# Fitting an antibody to the acidic helices of a DUF4404 protein

A surface crowded with carboxylates is hard to bind. Its charges are well solvated, so a partner that covers them must replace the lost water with polar contacts while also fitting the nonpolar side chains nearby. This is the problem posed by a DUF4404 domain-containing protein from Gammaproteobacteria, whose largely helical site mixes glutamate and aspartate with leucine and a few basic residues.

Target sequence: MLPKEKIKGLISELHEKLSATDSSPEQDLLMAQLQAQLDSWEGPKPANGDIKDVVQELLEELEEKHPKAARVMLEILESLGHLGL

Starting antibody Fv: VH: QVQLVQSGAEVKKPGSSVKVSCKASGGTFGNYYISWVRQAPGQGLEWMGWIHTSFGIKNYAQKFQGRVIITADESSNTAYMELNSLKSEDTAVYYCAKPLKLKRKDREVPSGGILDIWGQGTMVTVSS VL: DIVLTQTPLSLPVSLGDQASISCRSSQSLLSFRGDNRFHWYLQKPGQSPKLLIYKASNRASGVPDRFSGSGSGTDFTLKISRVEAEDLGVYFCSQDDGGFQTTFGAGTKLELK

Computed backbone of the complex, before any changes:
């Protein structure tokens, strides 16, 4: 599986984990930013480090509130780390 | 007041492996990240990786991919770093460290790589 | 890879001097939230490193007011307004890249003339 396809699947799982929960404006904004970073991703790895910042901020937002979603975020972080980001 | 207490010094032969332990006392690991950093004699600091102690998800420095294994045992509040295929340049003091928790509004969040509490270090000597 | 370059590598001082240590990053360390993912540590002889400054300018708990950090993006400075004997040791800068990769500078040894 290509690294981008793995991360795309993890982001889809993240949406699923969050679909039955209340959200905040900051969470909604960060999720939209994450999707935008995925949509703008060309080539074998992201063009810049903005996706890393979004992932970290989402992790900080979700880690205490939504443990199952936070685990998915950590898997995204781990997968991005394998790309050398 | 959490403290990190590491296992004792080790002398190893090239080609062997070492496993260093890091035990939290005065508190629990519970949702902690534990990072590992080494320092060769007279040299600077070199980050090796971290583990999320509850989920077991880890991230390694590229230099150590394939040689380092970081694990944690929540029931004993102990993290481990195993380094395989040892070479003389692996002679170093190995530290574990816990990141700072930052205040955000109404909660504390982990800080990534802001390393607040450090273990006492474990000297690993690799010699033939 | 993000490279941190510290200057000077050795800084001889007299007690009571002002000291200044520089660290430059090969890439901007500014997050889009506006935080610098940049930190300072002090390692005294025979001791583990100790967190001194985090996010470029925030003093860690118990760190005296004579320590101050400044800078943003790629250029960072640590200043000590009046050096005391307990300040002697090696200062390391660090970046954490949001939890992905961490690197350290080579260190600056603050020592008596």
């Amino acid at each position: 599986m290509l690294p981008k396809e793995k991360i795309k699947g993890l982001i889809s799982e993240l949406h699923e984990k969050l679909s039955a929960t209340d959200s905040s404006p900051e969470q909604d904004l960060l999720m939209a930013q994450l999707q935008a970073q995925l949509d703008s991703w060309e080539g074998p790895k992201p063009a810049n480090g903005d996706i890393k910042d979004v992932v970290q901020e989402l992790l900080e937002e979700l880690e205490e509130k939504h443990p199952k979603a936070a685990r998915v975020m950590l898997e995204i972080l781990e997968s991005l780390g394998h790309l050398g980001l | 007041q959490v403290q990190l207490v590491q296992s004792g010094a080790e002398v190893k032969k090239p080609g062997s492996s070492v496993k260093v332990s890091c035990k939290a006392s005065g508190g629990t690991f519970g949702n902690y990240y534990i990072s590992w950093v080494r320092q060769a004699p007279g040299q600077g600091l070199e980050w090796m990786g971290w583990i999320h102690t509850s989920f077991g998800i880890k991230n390694y420095a590229q230099k150590f991919q394939g040689r380092v294994i970081i694990t944690a045992d929540e029931s004993s509040n102990t993290a481990y770093m195993e380094l395989n295929s040892l070479k003389s340049e692996d002679t170093a003091v190995y530290y574990c460290a816990k990141p700072l928790k930052l205040k955000r509004k109404d909660r504390e969040v982990p800080s990534g790589g802001i390393l607040d509490i450090w273990g006492q270090g474990t000297m690993v000597t690799v010699s033939s | 890879d993000i490279v941190l370059t510290q200057t000077p590598l050795s800084l001889p001082v007299s007690l009571g001097d002002q000291a200044s240590i520089s660290c430059r990053s090969s890439q901007s360390l500014l997050s889009f939230r506006g935080d610098n993912r940049f930190h300072w540590y002090l390692q005294k002889p025979g001791q583990s490193p100790k967190l001194l400054i985090y996010k470029a300018s925030n003093r860690a708990s118990g760190v005296p007011d004579r320590f101050s950090g400044s800078g943003s993006g790629t250029d960072f400075t640590l200043k000590i307004s009046r050096v005391e004997a307990e300040d002697l040791g090696v200062y390391f800068c660090s970046q954490d890249d949001g939890g992905f990769q961490t690197t350290f500078g080579a260190g600056t040894k603050l020592e008596l003339k």

All structures here are models, and every verdict on binding is predicted from them rather than measured. Numbering runs sequentially along each chain, without a standard antibody scheme. Antibody residues carry VH or VL, and unprefixed residues belong to the target. Each mutant is compared with the parent sequence, the best design up to that point.

In the starting model, CDR-H2 covers L74 and L77, CDR-H3 pairs with E26, E60 and E61, and the VL loops meet the stretch from K52 to E57.

## VH F55Y + R104F + P110T

Predicted binding is essentially unchanged, and the parent sequence stays. VH Y55 still lies against R71 and L74 but lacks the backbone hydrogen bond to R71. VH F104 gives up the salt bridge to E60, while VH T110 replaces proline's packing against E63 with a backbone hydrogen bond. VH Y33 and VH H52 lose their bonds to E63, and VH D106 gains a salt bridge to K65. Gains and losses may roughly cancel.

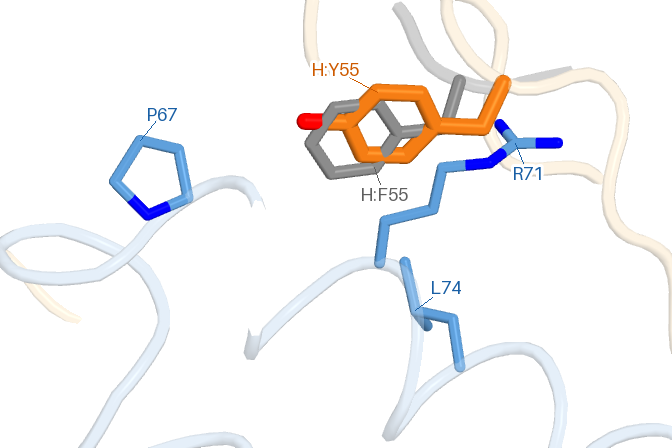
VH F55Y beside P67, R71 and L74, with the old side chain gray, the new one orange and target residues blue. Dashes in these pictures mark polar contacts in a single prediction; the text follows the consensus of the predictions, so the two can differ.

## VH H52Y + VH I57L + VL F32H

This mutant is a far poorer predicted binder. In the parent, VH H52 hydrogen-bonds to E63, VH I57 covers L74, E75 and E78, and VL F32 lies across Q33, D53, V54 and E57. The mutant cannot be placed reliably on the target, so its contacts are unknown and no single mutation can be blamed.

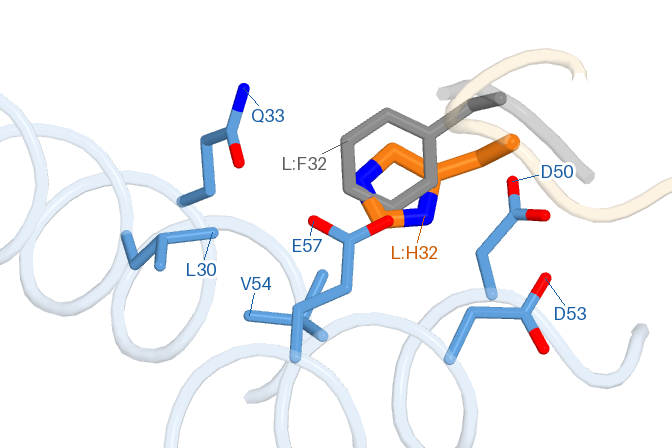
VL F32H with Q33, D53, V54 and E57.

## VL S31V

Predicted binding is reduced. Serine at this CDR-L1 position only grazes D53. Valine presses against it, and neighboring VL F32 loses its backbone hydrogen bond to the same aspartate. A branched, nonpolar group is probably a poor companion for this carboxylate.

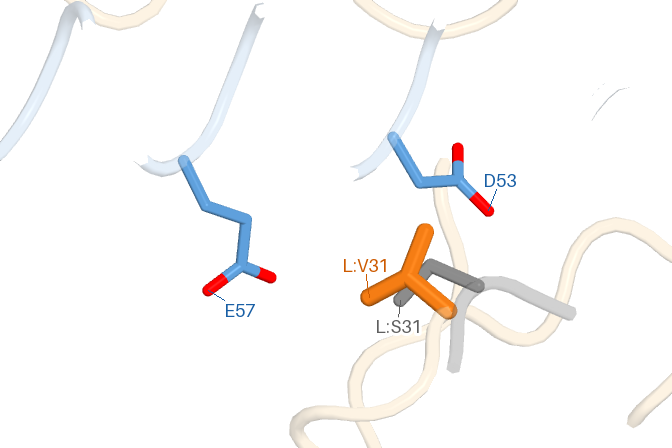
VL S31V near D53 and E57.

## VL F32L

This mutation is predicted to boost binding, and it enters the parent sequence. The CDR-L1 phenylalanine touches Q33, D53, V54 and E57 and hydrogen-bonds to D53 through its backbone. Leucine retains only the packing against D53. The contacts do not explain the gain, although a smaller side chain may sit more easily on this mostly polar patch.

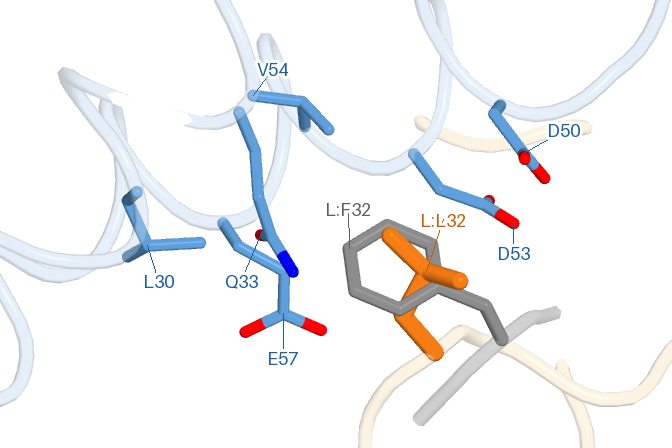
VL F32L among Q33, D53, V54 and E57.

## VH F55H

The histidine mutant is a poorer predicted binder. In the current parent, the CDR-H2 phenylalanine rests against P67, R71 and L74. Histidine adds a backbone hydrogen bond to R71 but loses P67, and packing by VH Y33 against E63 and VL F100 against L85 also disappears. A larger, less polar ring seems better suited to proline, leucine and the aliphatic stem of arginine.

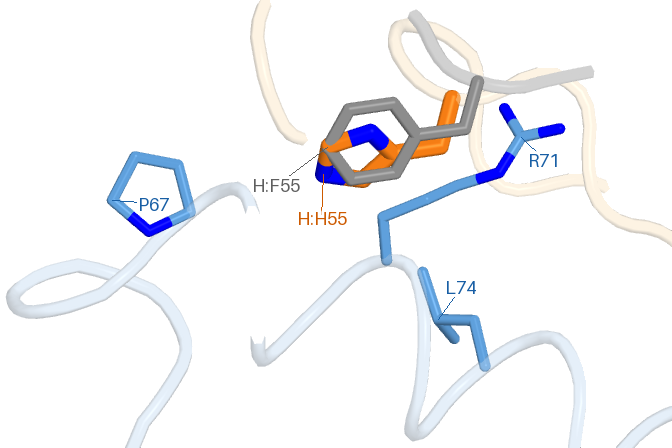
VH F55H next to P67, R71 and L74.

## VL G99V

Valine here is predicted to diminish binding. The CDR-L3 glycine makes only glancing contact with Q56 and L77, whereas valine packs against L77 and forms a backbone hydrogen bond to Q56. However, VH W50 loses L77, VL F100 loses V55 and L85, and VL D97 approaches the like charge of D53. The added bulk appears to displace its neighbors.

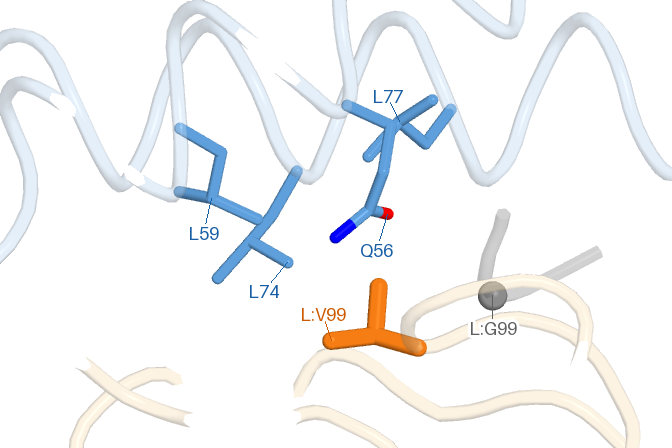
VL G99V with Q56, L59, L74 and L77.

## VL F100R

Predicted binding is sharply reduced. This CDR-L3 phenylalanine nestles among V55, L77, L80, L85 and K52. Arginine keeps K52 and L77 and hydrogen-bonds to the L85 backbone, but it gives up the other packing and brings positive charge close to K52. New salt bridges from CDR-L1 to E60 and E61 do not compensate. Even on an acidic target, this hydrophobic spot seems unsuited to a cation.

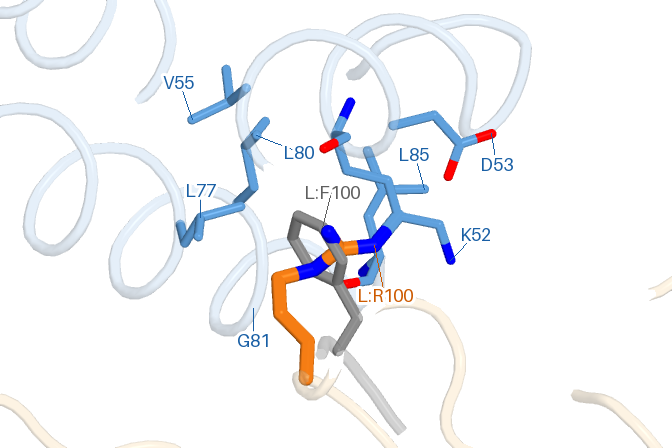
VL F100R among K52, V55, L77, L80 and L85.

## VL S31N

Predicted binding stays about level, so serine is retained. Asparagine turns a faint contact with E57 into a hydrogen bond, and VH F55 gains a backbone bond to R71. Compared with valine, a polar group seems acceptable here, though an exposed hydrogen bond may do little more than replace one to water.

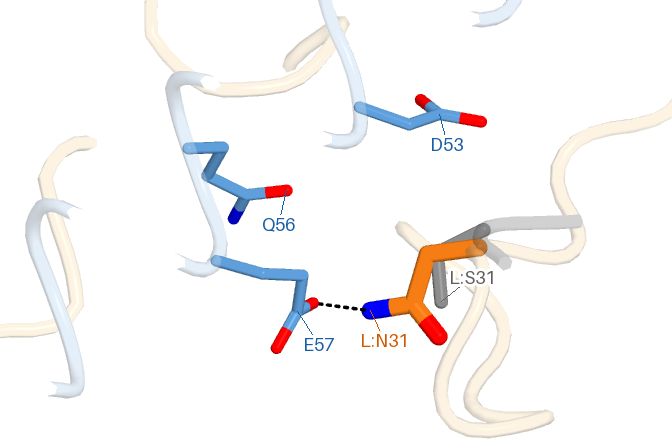
VL S31N near D53, Q56 and E57.

## VL F100Y

Tyrosine makes a much poorer predicted binder. It keeps most of phenylalanine's partners and adds hydrogen bonds to the backbones of L80 and G81. Yet contact with V55 is lost, VH W50 leaves L77, and VL D97 nears D53. Accommodating the hydroxyl may shift the ring and its loop, although the penalty is larger than these contacts suggest.

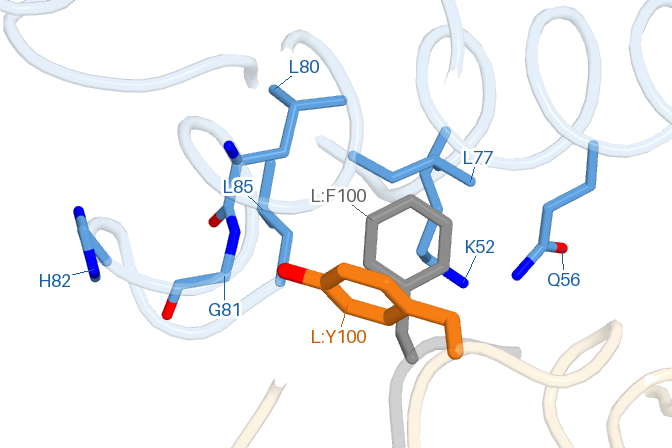
VL F100Y with K52, L77, L80, G81 and L85.

## VH R104H + VL R37Y + VL D97P

Together these leave predicted binding about the same, and none is kept. VH R104 loses its salt bridges to E57 and E60, VL R37 those to D53 and E57, and VL D97 its bridge to K52. In their place, VH H104 hydrogen-bonds to E61, VL Y37 stays against Q56, and VL P97 packs against K52. VH K105 gains bridges to E26 and E61. The ion pairs appear replaceable, at least in this combination.

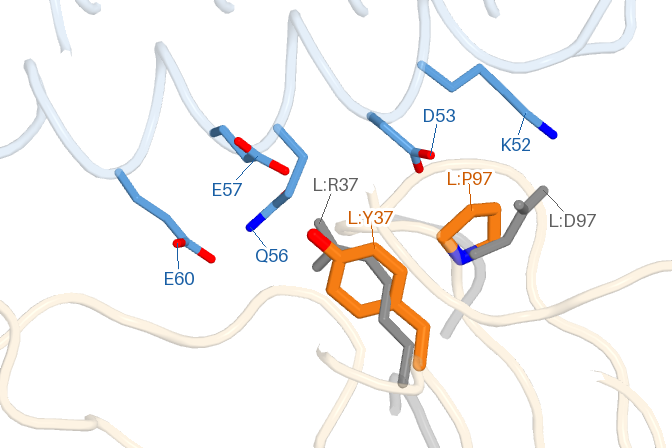
VL R37Y + VL D97P near K52, D53, Q56 and E57.

## VL F100M

Methionine is predicted to diminish binding greatly. Of phenylalanine's partners it keeps only L77, while VH W50 loses that leucine and VL R37 switches from D53 to E60. Hydrophobicity alone is evidently insufficient. Taken with arginine and tyrosine, the result suggests a preference for a flat, rigid and wholly nonpolar side chain.

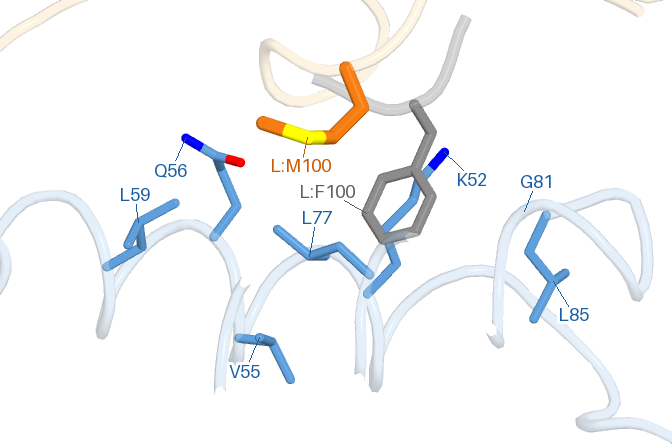
VL F100M among K52, V55, L77 and L85.

## VL R37K + G98R + F100M

Predicted binding is reduced, though less severely than with VL F100M alone. VL K37 keeps the salt bridge to D53 and hydrogen-bonds to Q56, but loses E57. VL R98, replacing a glycine that makes little contact, lies along Q56 and pairs with E63. Methionine now reaches K52, L77, L80 and L85. The added mutations seem to offset part of its cost, but their shares cannot be separated.

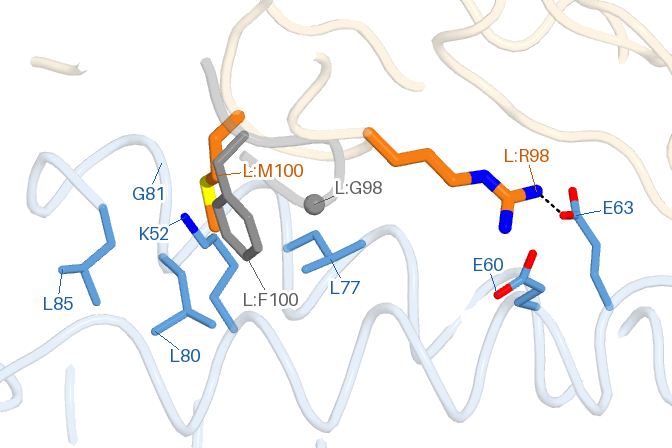
VL F100M + VL G98R with K52, E63, L77, L80 and L85.

## VH Y32D + E108I + P110S

This mutant is a better predicted binder and becomes the parent sequence. VH position 32, in CDR-H1, has no persistent target contact before or after. In CDR-H3, VH I108 replaces a glutamate that brushes E64 and makes a backbone hydrogen bond to it. VH S110 exchanges packing against E63 for another backbone bond, and VH V109 gains contact with E60.

Removing a carboxylate beside E64 may relieve repulsion, and replacing proline frees a backbone NH. Neither can take the credit alone: VH P110T also bonds to E63, in a mutant with no net gain.

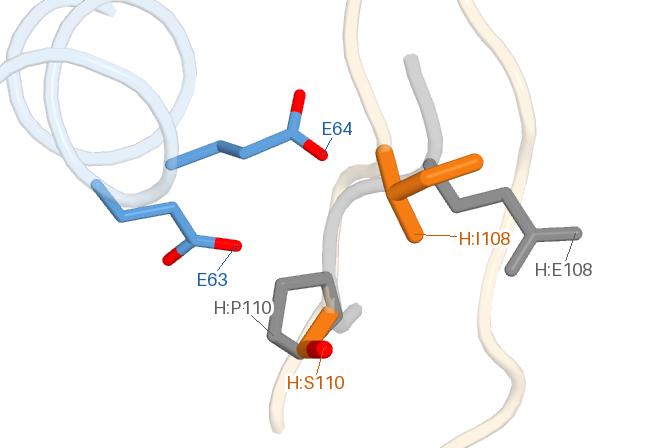
VH P110S + VH E108I beside E63 and E64.

## VH Y33R + VH D106G + VL R37M

Predicted binding is greatly reduced. In CDR-H1, VH Y33 rests against L74, whereas arginine only brushes Q56, L59, L74 and L77. VH G106 forfeits the salt bridge to K65, and VL M37 loses the bridges to D53 and E57 along with its packing against Q56. VH W50 and VH N59 also lose their packing against L77. Giving up hydrophobic cover and ion pairs together, with little in return, probably explains the drop, but the cost cannot be assigned to any one mutation.

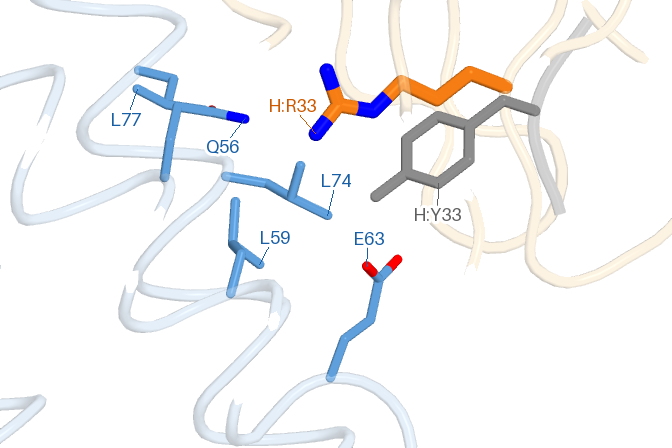
VH Y33R among Q56, L59, E63, L74 and L77.

## VL D96H

Predicted binding is improved, and the mutation is carried forward. The CDR-L3 aspartate has no lasting target contact, and histidine only skims Q56. Elsewhere, VH Y33, VH F55 and VH I57 gain packing against E63, P67 and R71, respectively, while VH W50 and VH N59 lose packing against L77. The benefit is probably indirect, arising from less negative charge near an acidic surface or from a resettling of the loops.

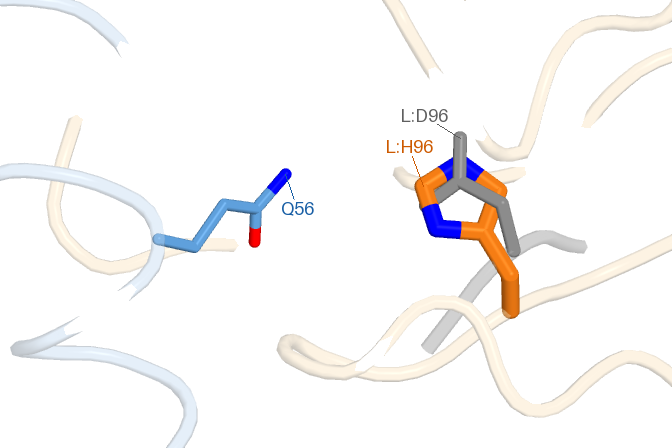
VL D96H beside Q56.

## VH N59V

Predicted binding is effectively unchanged, and asparagine stays. Its hydrogen bond from CDR-H2 to the L77 backbone disappears, leaving valine in light contact with L77 and E78. Meanwhile VL R33 gains a salt bridge to E61 and VL Q101 bonds to the L85 backbone, which may make up the loss.

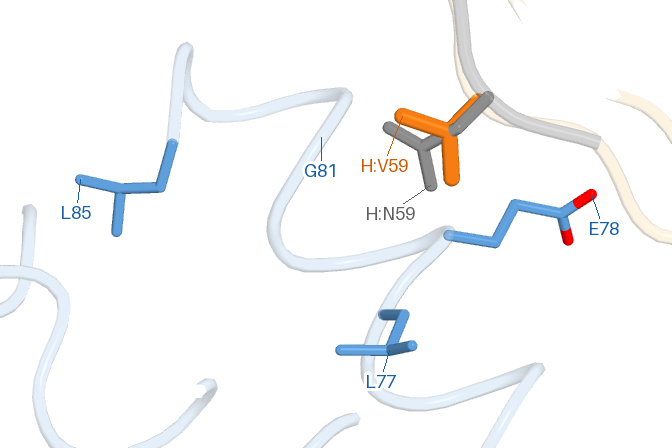
VH N59V near L77, E78, G81 and L85.

## VL G98P

This is a far poorer predicted binder. Proline packs against K52, D53 and Q56, which glycine scarcely reaches. On the VH side, VH W50 loses L74, and the hydrogen bonds from VH K58 to E78 and VH N59 to L77 break. Proline's constrained backbone may reshape CDR-L3 and unseat CDR-H2.

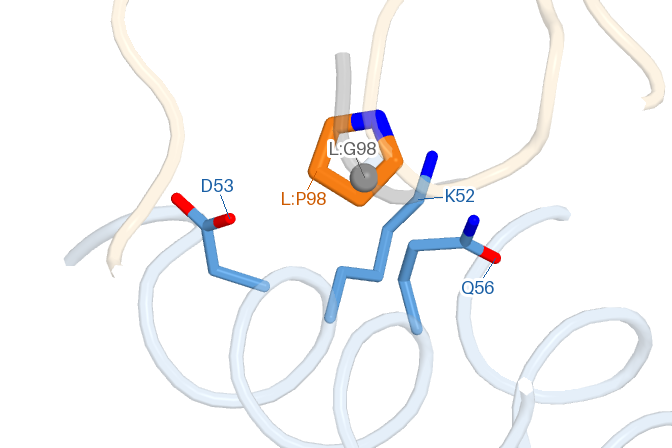
VL G98P beside K52, D53 and Q56.

## VH K105H

Predicted binding holds steady, and the parent sequence is retained. The CDR-H3 lysine forms a salt bridge with E26, whereas histidine finds no regular partner. This ion pair probably contributes little once the cost of desolvation is paid.

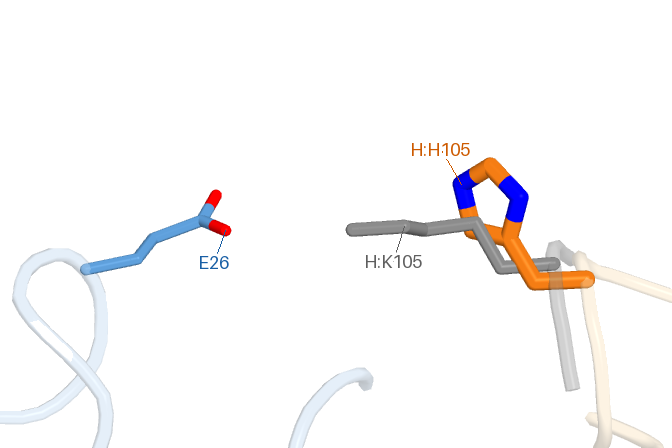
VH K105H and E26.

## What the target asks of a binder

The best design carries VH Y32D + E108I + P110S and VL F32L + D96H, and is a far better predicted binder than the starting Fv.

Final sequence: VH: QVQLVQSGAEVKKPGSSVKVSCKASGGTFGNDYISWVRQAPGQGLEWMGWIHTSFGIKNYAQKFQGRVIITADESSNTAYMELNSLKSEDTAVYYCAKPLKLKRKDRIVSSGGILDIWGQGTMVTVSS VL: DIVLTQTPLSLPVSLGDQASISCRSSQSLLSLRGDNRFHWYLQKPGQSPKLLIYKASNRASGVPDRFSGSGSGTDFTLKISRVEAEDLGVYFCSQHDGGFQTTFGAGTKLELK

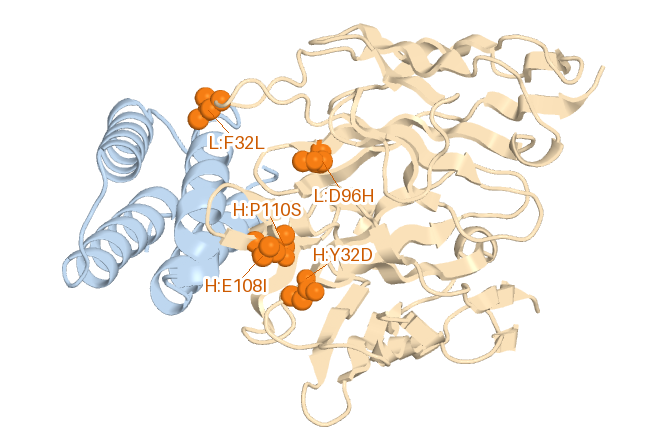
The final complex, with the target pale blue, the antibody pale orange and side chains that differ from the start as orange spheres.

The predictions favor aromatic and aliphatic cover around L74, supplied by VH Y33, VH W50, VH H52, VH F55 and VH I57, with phenylalanine preferred to histidine at VH 55. At VL 100 they strongly favor phenylalanine over arginine, tyrosine or methionine, although its modeled contacts narrow to Q56 in the final complex. Near D53 and E57, they favor leucine at VL 32 and a small polar residue at VL 31.

Along the acidic helix, the preferred design combines hydrogen bonds to E63 and E64 with basic residues facing E61 and D53, and lacks the carboxylates at VL 96 and VH 108. Individual salt bridges often appear expendable. The models argue against proline at VL 98, valine at VL 99 or VL 31, and new contacts won by dislodging the surrounding loops.